# Fitting a nanobody to ribosomal protein eL31

How do you grip a surface where oily side chains lie right beside charged ones? That was the problem posed by this site on eL31, a protein of the archaeal large ribosomal subunit. Covering a hydrophobic group can favor binding, but covering its charged neighbor without supplying a partner can cancel the benefit.

The target sequence: MEIVDEKFYTINLRDVWNAPRIKRAPKAVKLVKDFVKRRMKVDDVKISNAVNEEIWKRSIKKPPRKIKIRAVKDKEGQVIVFHPKGA

The starting nanobody: DVQLVESGGGLVQPGGSLRLSCAASGDISSFNVMGWYRQAPGKQRELVATIFRGGQTKYADSVKGRFTISRDNAKNTVYLQMNSLRPEDTAVYYCNALRVRDPNDIGSYWGQGTLVTVSS

The predicted pose of the binder on its target:
């Protein structure tokens, strides 16, 4: 993967709390992906298993109001989202 | 795995210069991204400068025109040349090396940091 760009984001997840419990995790994942697609101007965003599990787990109990992520974009416009320190 | 050791920190007066080094214990050619980060007391760690495997660089707005990131692949070392230093540049500076192959194959390595103090 030839990485050409890198960004750090703090994303507000408060709006997913308005959804029914069973829909919160999918909505949080979609919110993160849509945020990154818009900011990095890409269509192909993938989230690491570690970040995905964190979002899903927190949506069941009391999800955080914000999540911090690190994103890298390759030459072909693919983006991978993971934890800021690298997971 | 790879160990990163930062050096070159110290005490310097405003307007001065320092060159930081990040020496890797192994081949750095496998890393897509290498960079310098800093953390001032009571603040979160922030990005300072990034160098990509292809040679492109990026800088935080606060350091543009004053800092230069570079690397020497033969020496497995990444540098940060810091010019026109200001008191607000005072922080512990960390080196990071990142290898990303896919969403489930991410290697990230951090050094222990080197202290830079800018004070008159």
């Amino acid at each position: 993967m030839e990485i050409v760009d890198e960004k750090f984001y703090t994303i507000n997840l408060r709006d997913v709390w308005n959804a029914p419990r069973i829909k919160r995790a999918p909505k949080a994942v979609k919110l993160v992906k849509d945020f990154v697609k818009r900011r990095m101007k890409v269509d192909d965003v993938k989230i690491s298993n570690a970040v995905n599990e964190e979002i899903w787990k927190r949506s069941i109990k009391k999800p955080p109001r914000k999540i911090k992520i690190r994103a890298v974009k390759d030459k072909e416009g693919q983006v991978i989202v993971f934890h800021p320190k690298g997971a | 795995d790879v160990q990163l050791v930062e050096s070159g920190g110290g005490l310097v007066q405003p307007g001065g210069s320092l060159r930081l080094s990040c020496a890797a214990s192994g081949d750095i050619s496998s890393f897509n991204v290498m960079g310098w980060y800093r953390q001032a007391p009571g603040k979160q760690r922030e990005l300072v400068a990034t160098i990509f495997r292809g040679g492109q660089t990026k800088y935080a707005d606060s350091v543009k025109g004053r800092f230069t990131i570079s690397r020497d692949n033969a020496k497995n070392t990444v540098y940060l040349q810091m010019n026109s230093l200001r008191p607000e540049d005072t922080a512990v500076y960390y080196c990071n090396a990142l290898r990303v192959r896919d969403p489930n194959d991410i290697g990230s390595y951090w050094g222990q940091g080197t202290l830079v103090t800018v004070s008159s």

All the structures and changes in binding here came from computation, not from experiment. Residues are numbered sequentially along each chain, not by an antibody scheme.

At the start, the binder's CDR1 and CDR2 met the target's N-terminal stretch, its framework reached the target's Glu6 and Arg70, and its CDR3 lay across the target's Ile80, Phe82 and C-terminal tail. Each variant was made from the best design so far and compared with it.

## Val33Leu

Val33Leu, in CDR1, increased predicted affinity. Valine had rested against the target's Ile3, whereas the longer leucine lay against Glu6. The binder's Leu98 also gained contact with the target's Arg70, so the extra carbon may have tightened the local fit. We carried this edit forward.

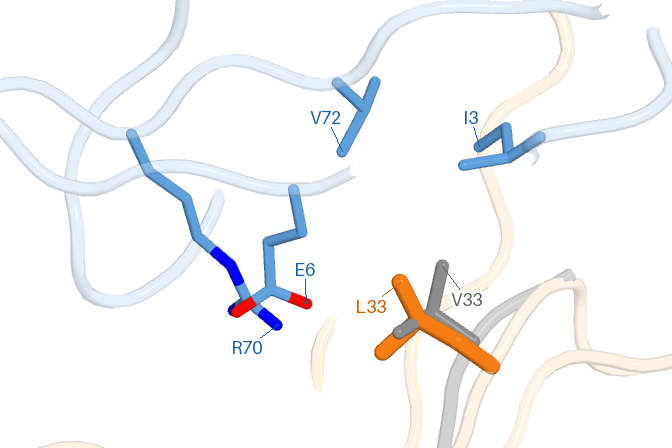
Val33Leu near the target's Ile3, Glu6 and Arg70, with the old side chain in gray, the new one in orange and target residues in blue. Dashes in these pictures mark polar contacts in a single prediction; the description keeps to bonds found in a majority of the models.

## Phe52Lys

With Phe52Lys, in CDR2, predicted affinity decreased. The ring had covered the target's Ile3, Val4 and Asp5, and lysine gave that up for a salt bridge to Glu2. An exposed ion pair competes with water and may have offered little in return.

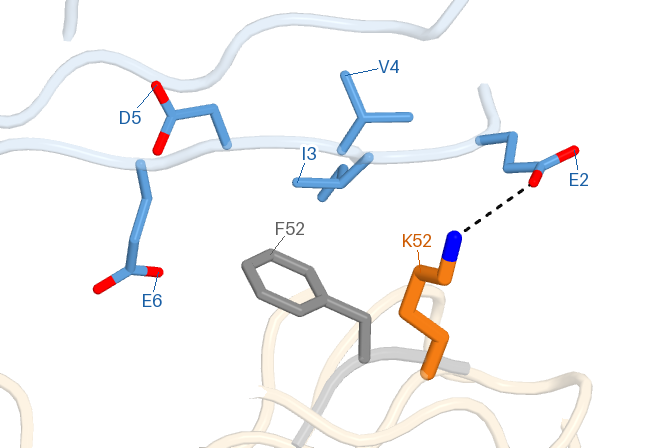
Phe52Lys beside the target's residues Glu2 through Glu6.

## Asn32Tyr + Leu98Ile

Predicted affinity fell sharply with Asn32Tyr + Leu98Ile. Asn32, in CDR1, had hydrogen-bonded to the backbone of the target's Met1 and touched Ile3, while Leu98, in CDR3, had lain against Arg70 and Phe82. The variant could not be placed reliably on the target, leaving the cause open.

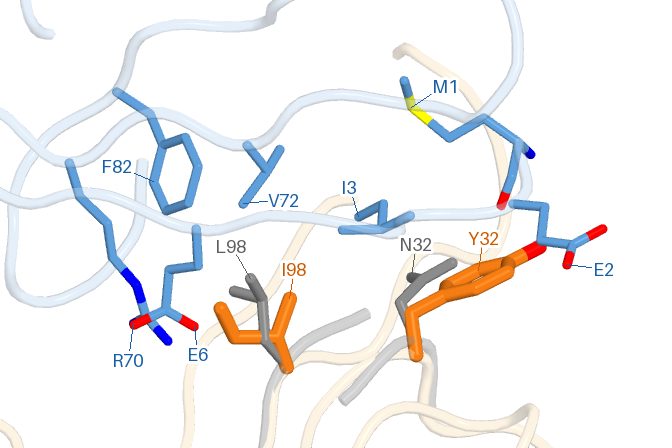
Asn32Tyr + Leu98Ile laid onto the earlier design's pose, near the target's Met1, Ile3, Arg70 and Phe82.

## Ser30Arg + Ser108Asn

Ser30Arg + Ser108Asn raised predicted affinity. Position 30, in CDR1, made no lasting target contact before or after. In CDR3, Ser108 had hydrogen-bonded to the backbone of the target's Lys85, whereas asparagine bonded to Arg70 and to the backbone of Pro84 and Gly86.

An amide both donates and accepts hydrogen bonds, which plausibly suited this gap between an arginine and exposed backbone. The edits came together, however, so their shares were unresolved. We kept both.

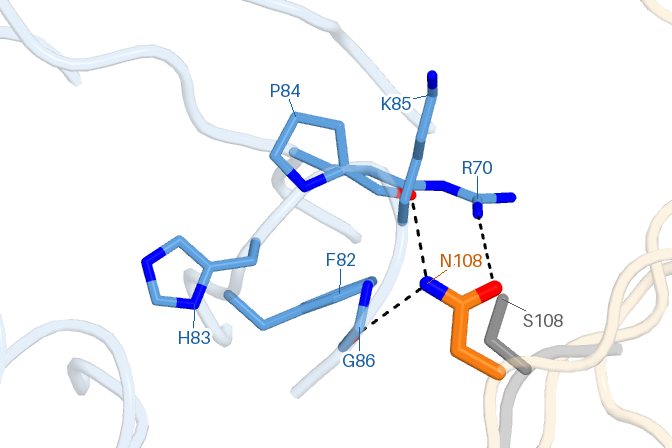
Ser108Asn among the target's Arg70, Pro84, Lys85 and Gly86.

## Gln56Gly

Gln56Gly, in CDR2, left predicted affinity about the same. Neither residue engaged the target steadily, so there was probably little to lose. Glutamine stayed.

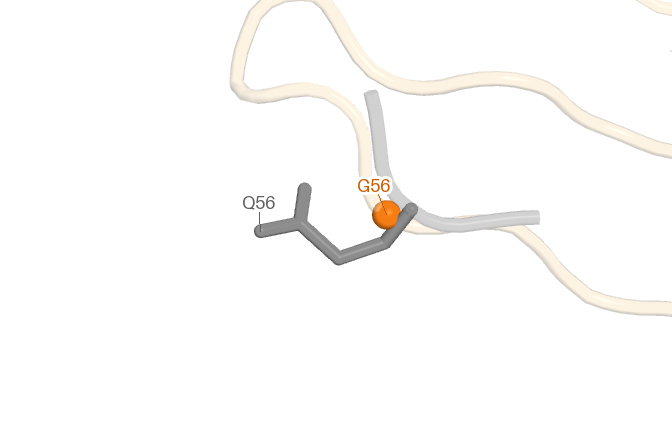
Gln56Gly, with no target residue close enough to be drawn.

## Asn32Pro + Leu33Tyr

A large decrease in predicted affinity followed Asn32Pro + Leu33Tyr, both in CDR1. Proline still touched the target's Ile3 but lost the hydrogen bond to Met1. Tyrosine contacted Ile3 and hydrogen-bonded to Glu6, while the binder's Thr50 lost its own bond to that glutamate. A rigid proline beside a bulky ring may have strained the loop.

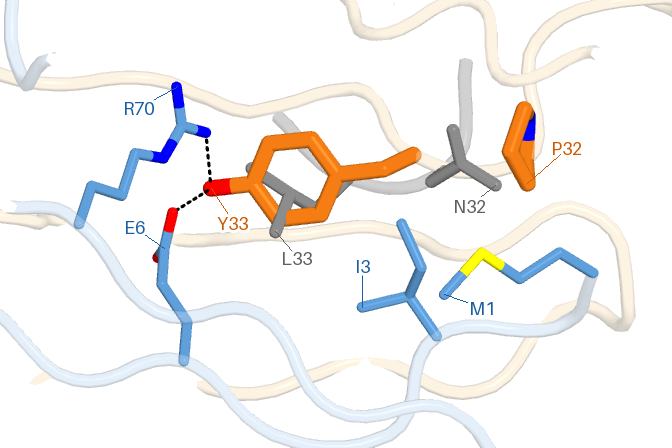
Asn32Pro + Leu33Tyr near the target's Met1, Ile3 and Glu6.

## Asn104Lys

Predicted affinity hardly moved with Asn104Lys, in CDR3. Asparagine had hydrogen-bonded to the target's Asn49, and lysine simply leaned against it, suggesting that the bond was worth little. The edit was not kept.

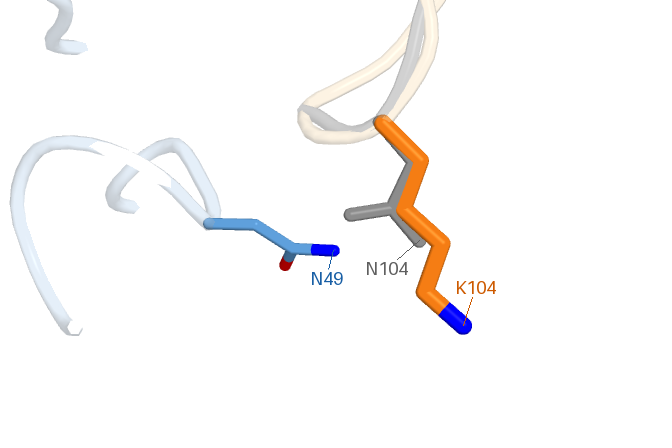
Asn104Lys beside the target's Asn49.

## Leu98Val + Val100Thr

The CDR3 pair Leu98Val + Val100Thr lowered predicted affinity. Valine at 98 still reached the target's Phe82. But Val100 had nestled among the target's Met1, Ile3, Ile80 and Phe82, and threonine only grazed Met1 and Ile80. A hydroxyl probably suited that oily patch poorly, although shortening residue 98 may also have contributed.

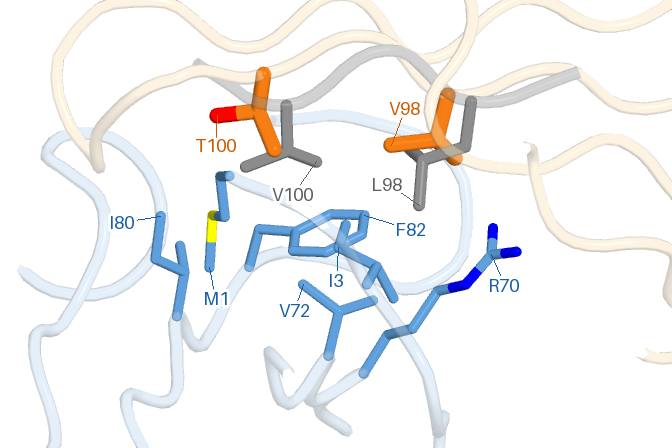
Leu98Val + Val100Thr near the target's Met1, Ile3, Ile80 and Phe82.

## Phe52Trp

Phe52Trp decreased predicted affinity. Tryptophan kept contact with the target's Ile3 and Val4 and added a hydrogen bond to the Ile3 backbone. It lost Asp5, though, and the binder's Thr50 let go of the target's Glu6. The larger ring may have been awkward to accommodate.

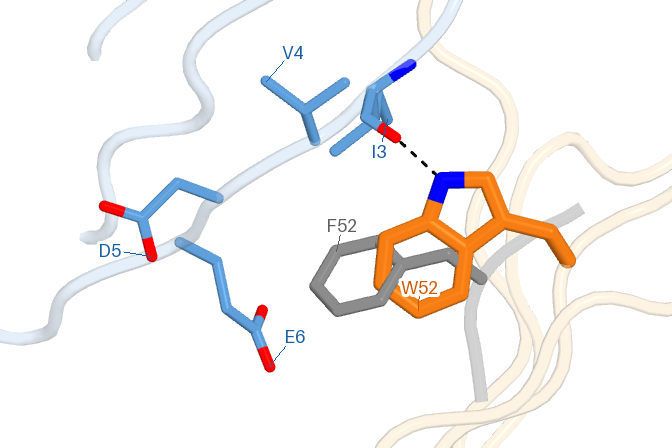
Phe52Trp beside the target's Ile3, Val4, Asp5 and Glu6.

## Asn108Ile

Predicted affinity dropped steeply with Asn108Ile. Isoleucine lay against the target's Phe82 and Lys85, but its side chain could not replace the hydrogen bonds to Arg70 and the tail backbone. The binder's Val100 also slipped off the target's Ile80 and Phe82. This lone edit showed that position 108 mattered to the prediction, most likely through its polar contacts.

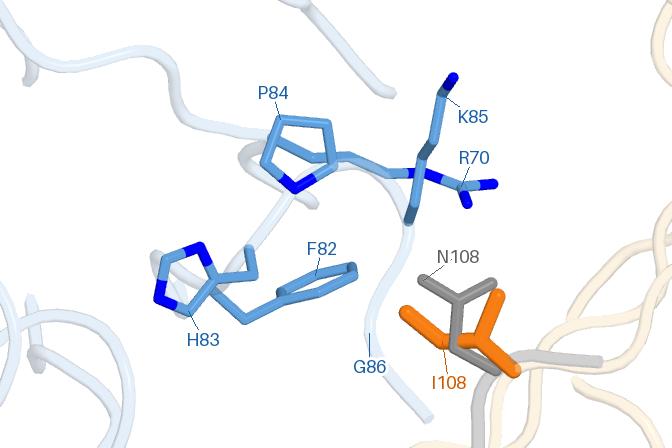
Asn108Ile among the target's Arg70, Phe82, Pro84, Lys85 and Gly86.

## Pro103Met

Pro103Met, in CDR3, made no appreciable difference to predicted affinity. Proline had touched the target's Lys46 and Ile80, and methionine retained only Lys46, apparently at little cost. Proline stayed.

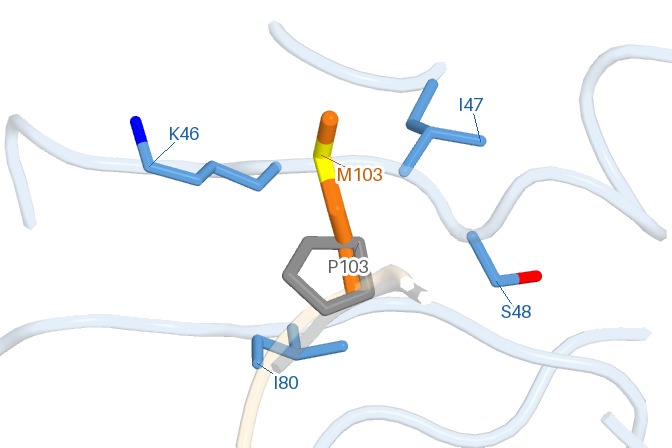
Pro103Met near the target's Lys46 and Ile80.

## Phe52Ile + Leu98Met

With Phe52Ile + Leu98Met, predicted affinity went down. Isoleucine merely brushed the target's Glu2 and Ile3, giving up the ring's broad contact. Methionine reached beyond the target's Phe82 to Arg70 and Val72. That wider reach did not deliver a net gain, and the contacts did not settle which edit was responsible.

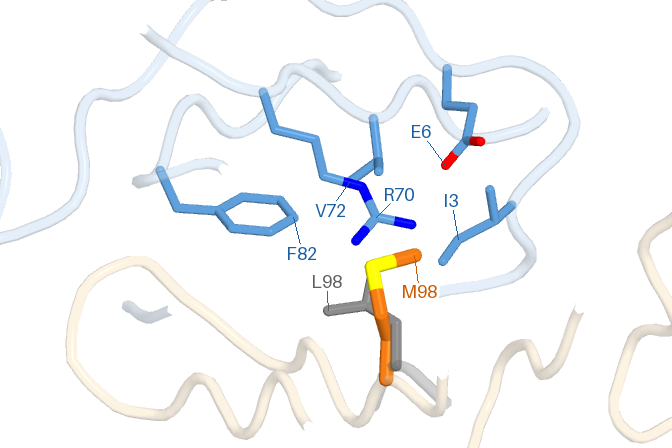
Leu98Met near the target's Arg70, Val72 and Phe82.

## Thr50Leu + Leu98Asn

Thr50Leu + Leu98Asn greatly decreased predicted affinity, and no dependable binding pose emerged. Thr50, in CDR2, had hydrogen-bonded to the target's Glu6, and Leu98 had rested on Phe82. Putting a hydrocarbon by the carboxylate and an amide by the ring may have mismatched both.

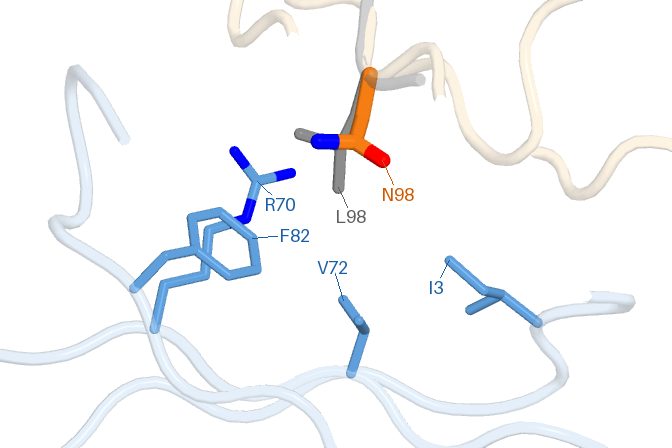
Leu98Asn laid onto the earlier design's pose, near the target's Arg70, Val72 and Phe82.

## Pro103Ser

Predicted affinity was essentially unchanged by Pro103Ser. In place of proline's contact with the target's Lys46 and Ile80, serine only skimmed those residues and their neighbors. With methionine also tolerated, this position seemed undemanding. We again kept proline.

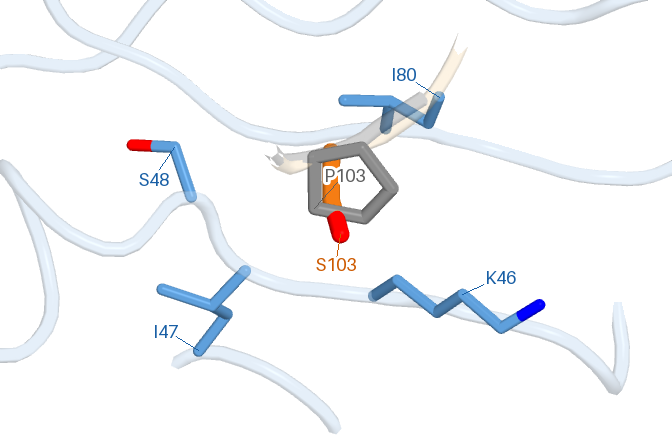
Pro103Ser near the target's Lys46, Ile47, Ser48 and Ile80.

## Leu98Ile + Ile106Leu

Leu98Ile + Ile106Leu, both in CDR3, reduced predicted affinity. Both residues still touched the target's Phe82, with 106 keeping Ala87 and 98 adding Arg70. Yet the binder's Val100 lost the target's Ile80 and Phe82. These were swaps between isomers, so the likely issue was how their branching fitted together around the ring.

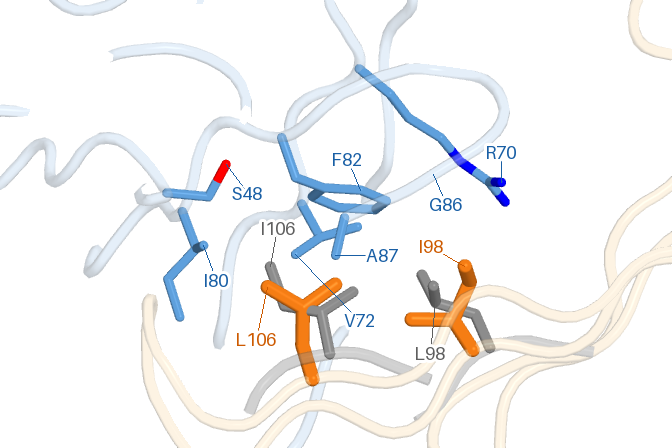
Leu98Ile + Ile106Leu around the target's Arg70, Ile80, Phe82 and Ala87.

## Phe52Gly + Asp102Thr

Predicted affinity increased with Phe52Gly + Asp102Thr. Glycine gave up the ring's contacts with the target's Ile3, Val4 and Asp5, while residue 102, in CDR3, only grazed Ile80 before and after. Elsewhere, the binder's Leu33 gained contact with the target's Ile3, and its Pro103 and Trp110 hydrogen-bonded to the backbone of the target's Asn49 and Pro84, respectively. The bond from the binder's Thr50 to the target's Glu6 disappeared.

Removing the ring may have let the binder settle differently, or removing the charge may have helped. Neither edit was tried alone, and both were carried forward.

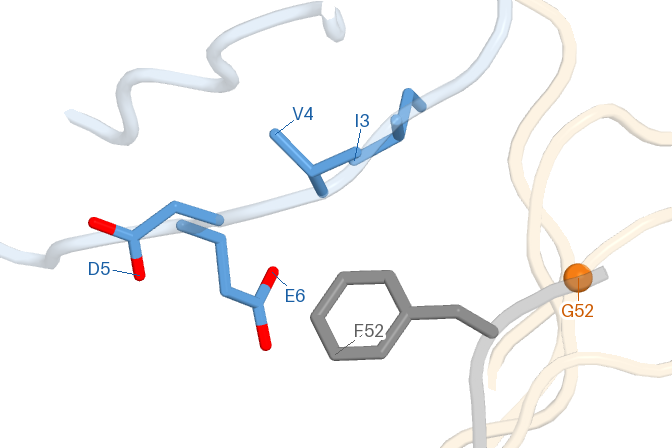
Phe52Gly beside the target's Ile3, Val4, Asp5 and Glu6.

## Asn96Ala + Asn108His

Asn96Ala + Asn108His, both in CDR3, caused a steep fall in predicted affinity and left the pose uncertain. Both asparagines had hydrogen-bonded to the target's Arg70, and Asn108 had also held the backbone of His83, Pro84 and Gly86. Alanine's side chain cannot hydrogen-bond, and histidine's ring may have been the wrong shape to stand in for an amide.

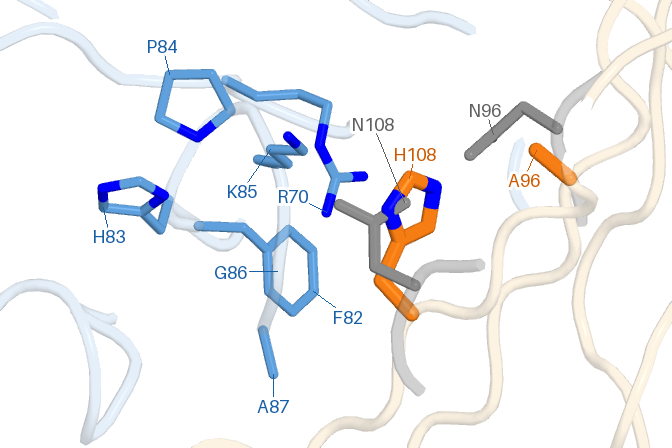
Asn96Ala + Asn108His near the target's Arg70, His83, Pro84 and Gly86.

## Leu98Gln + Asn108Thr

Predicted affinity was far lower with Leu98Gln + Asn108Thr, and the model found no convincing placement. Glutamine brought a polar group to where leucine had met the target's Phe82. Threonine, shorter than asparagine, may have been unable to span Arg70 and the tail backbone. Either could explain the loss.

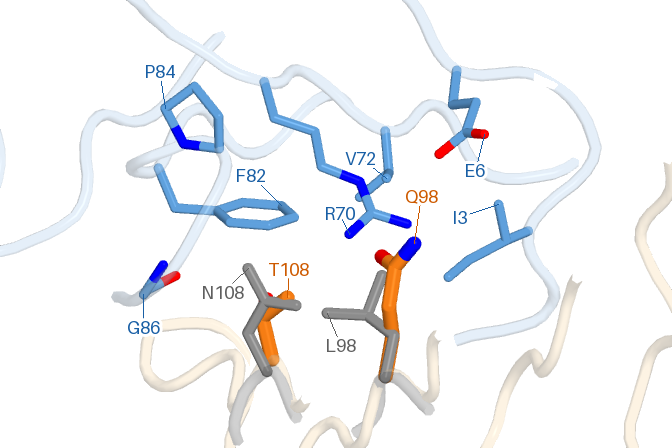
Leu98Gln + Asn108Thr laid onto the earlier design's pose, near the target's Arg70, Phe82, Pro84 and Gly86.

## What this target wants from a binder

The best design overall carried Ser30Arg + Val33Leu + Phe52Gly + Asp102Thr + Ser108Asn. Its predicted affinity was far above that of the start, and its interface was modelled with confidence.

The final sequence: DVQLVESGGGLVQPGGSLRLSCAASGDISRFNLMGWYRQAPGKQRELVATIGRGGQTKYADSVKGRFTISRDNAKNTVYLQMNSLRPEDTAVYYCNALRVRTPNDIGNYWGQGTLVTVSS

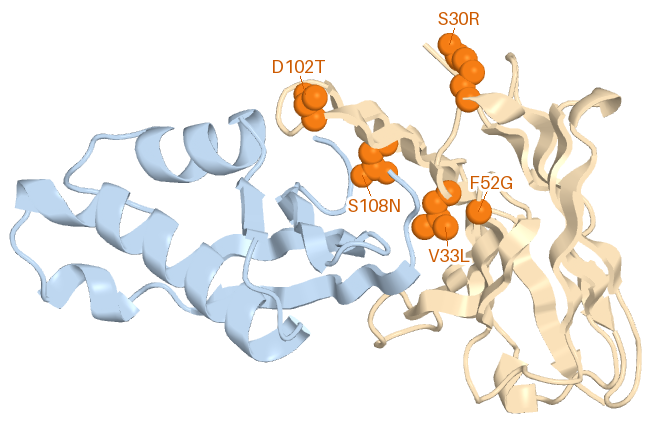
The whole final complex, with the target in pale blue, the binder in pale orange and side chains that differ from the start as orange spheres.

The predictions favored a hydrophobic cluster with polar anchors beside it. The binder's Leu98, Val100 and Ile106 gathered around the target's Phe82, and leucine was preferred to valine at binder position 33, near the target's Ile3. The binder's Tyr37, Asn96 and Asn108 hydrogen-bonded to the target's Arg70, with Asn108 also securing the tail backbone. The binder's Asn32 held the target's Met1 backbone, and its Lys58 paired with the target's Asp5, although neither was tested alone.

Binder positions 56, 103 and 104 tolerated the edits tried. Position 52 could do without a side chain, at least alongside Thr102, yet lysine and tryptophan there fared worse than phenylalanine despite their new polar contacts.

Above all, the predictions favored keeping the amide at 108 and not trading it for a hydrocarbon. They also argued against polar or differently shaped side chains in the hydrophobic cluster, and against proline or tyrosine at 32, though that evidence came only from paired edits.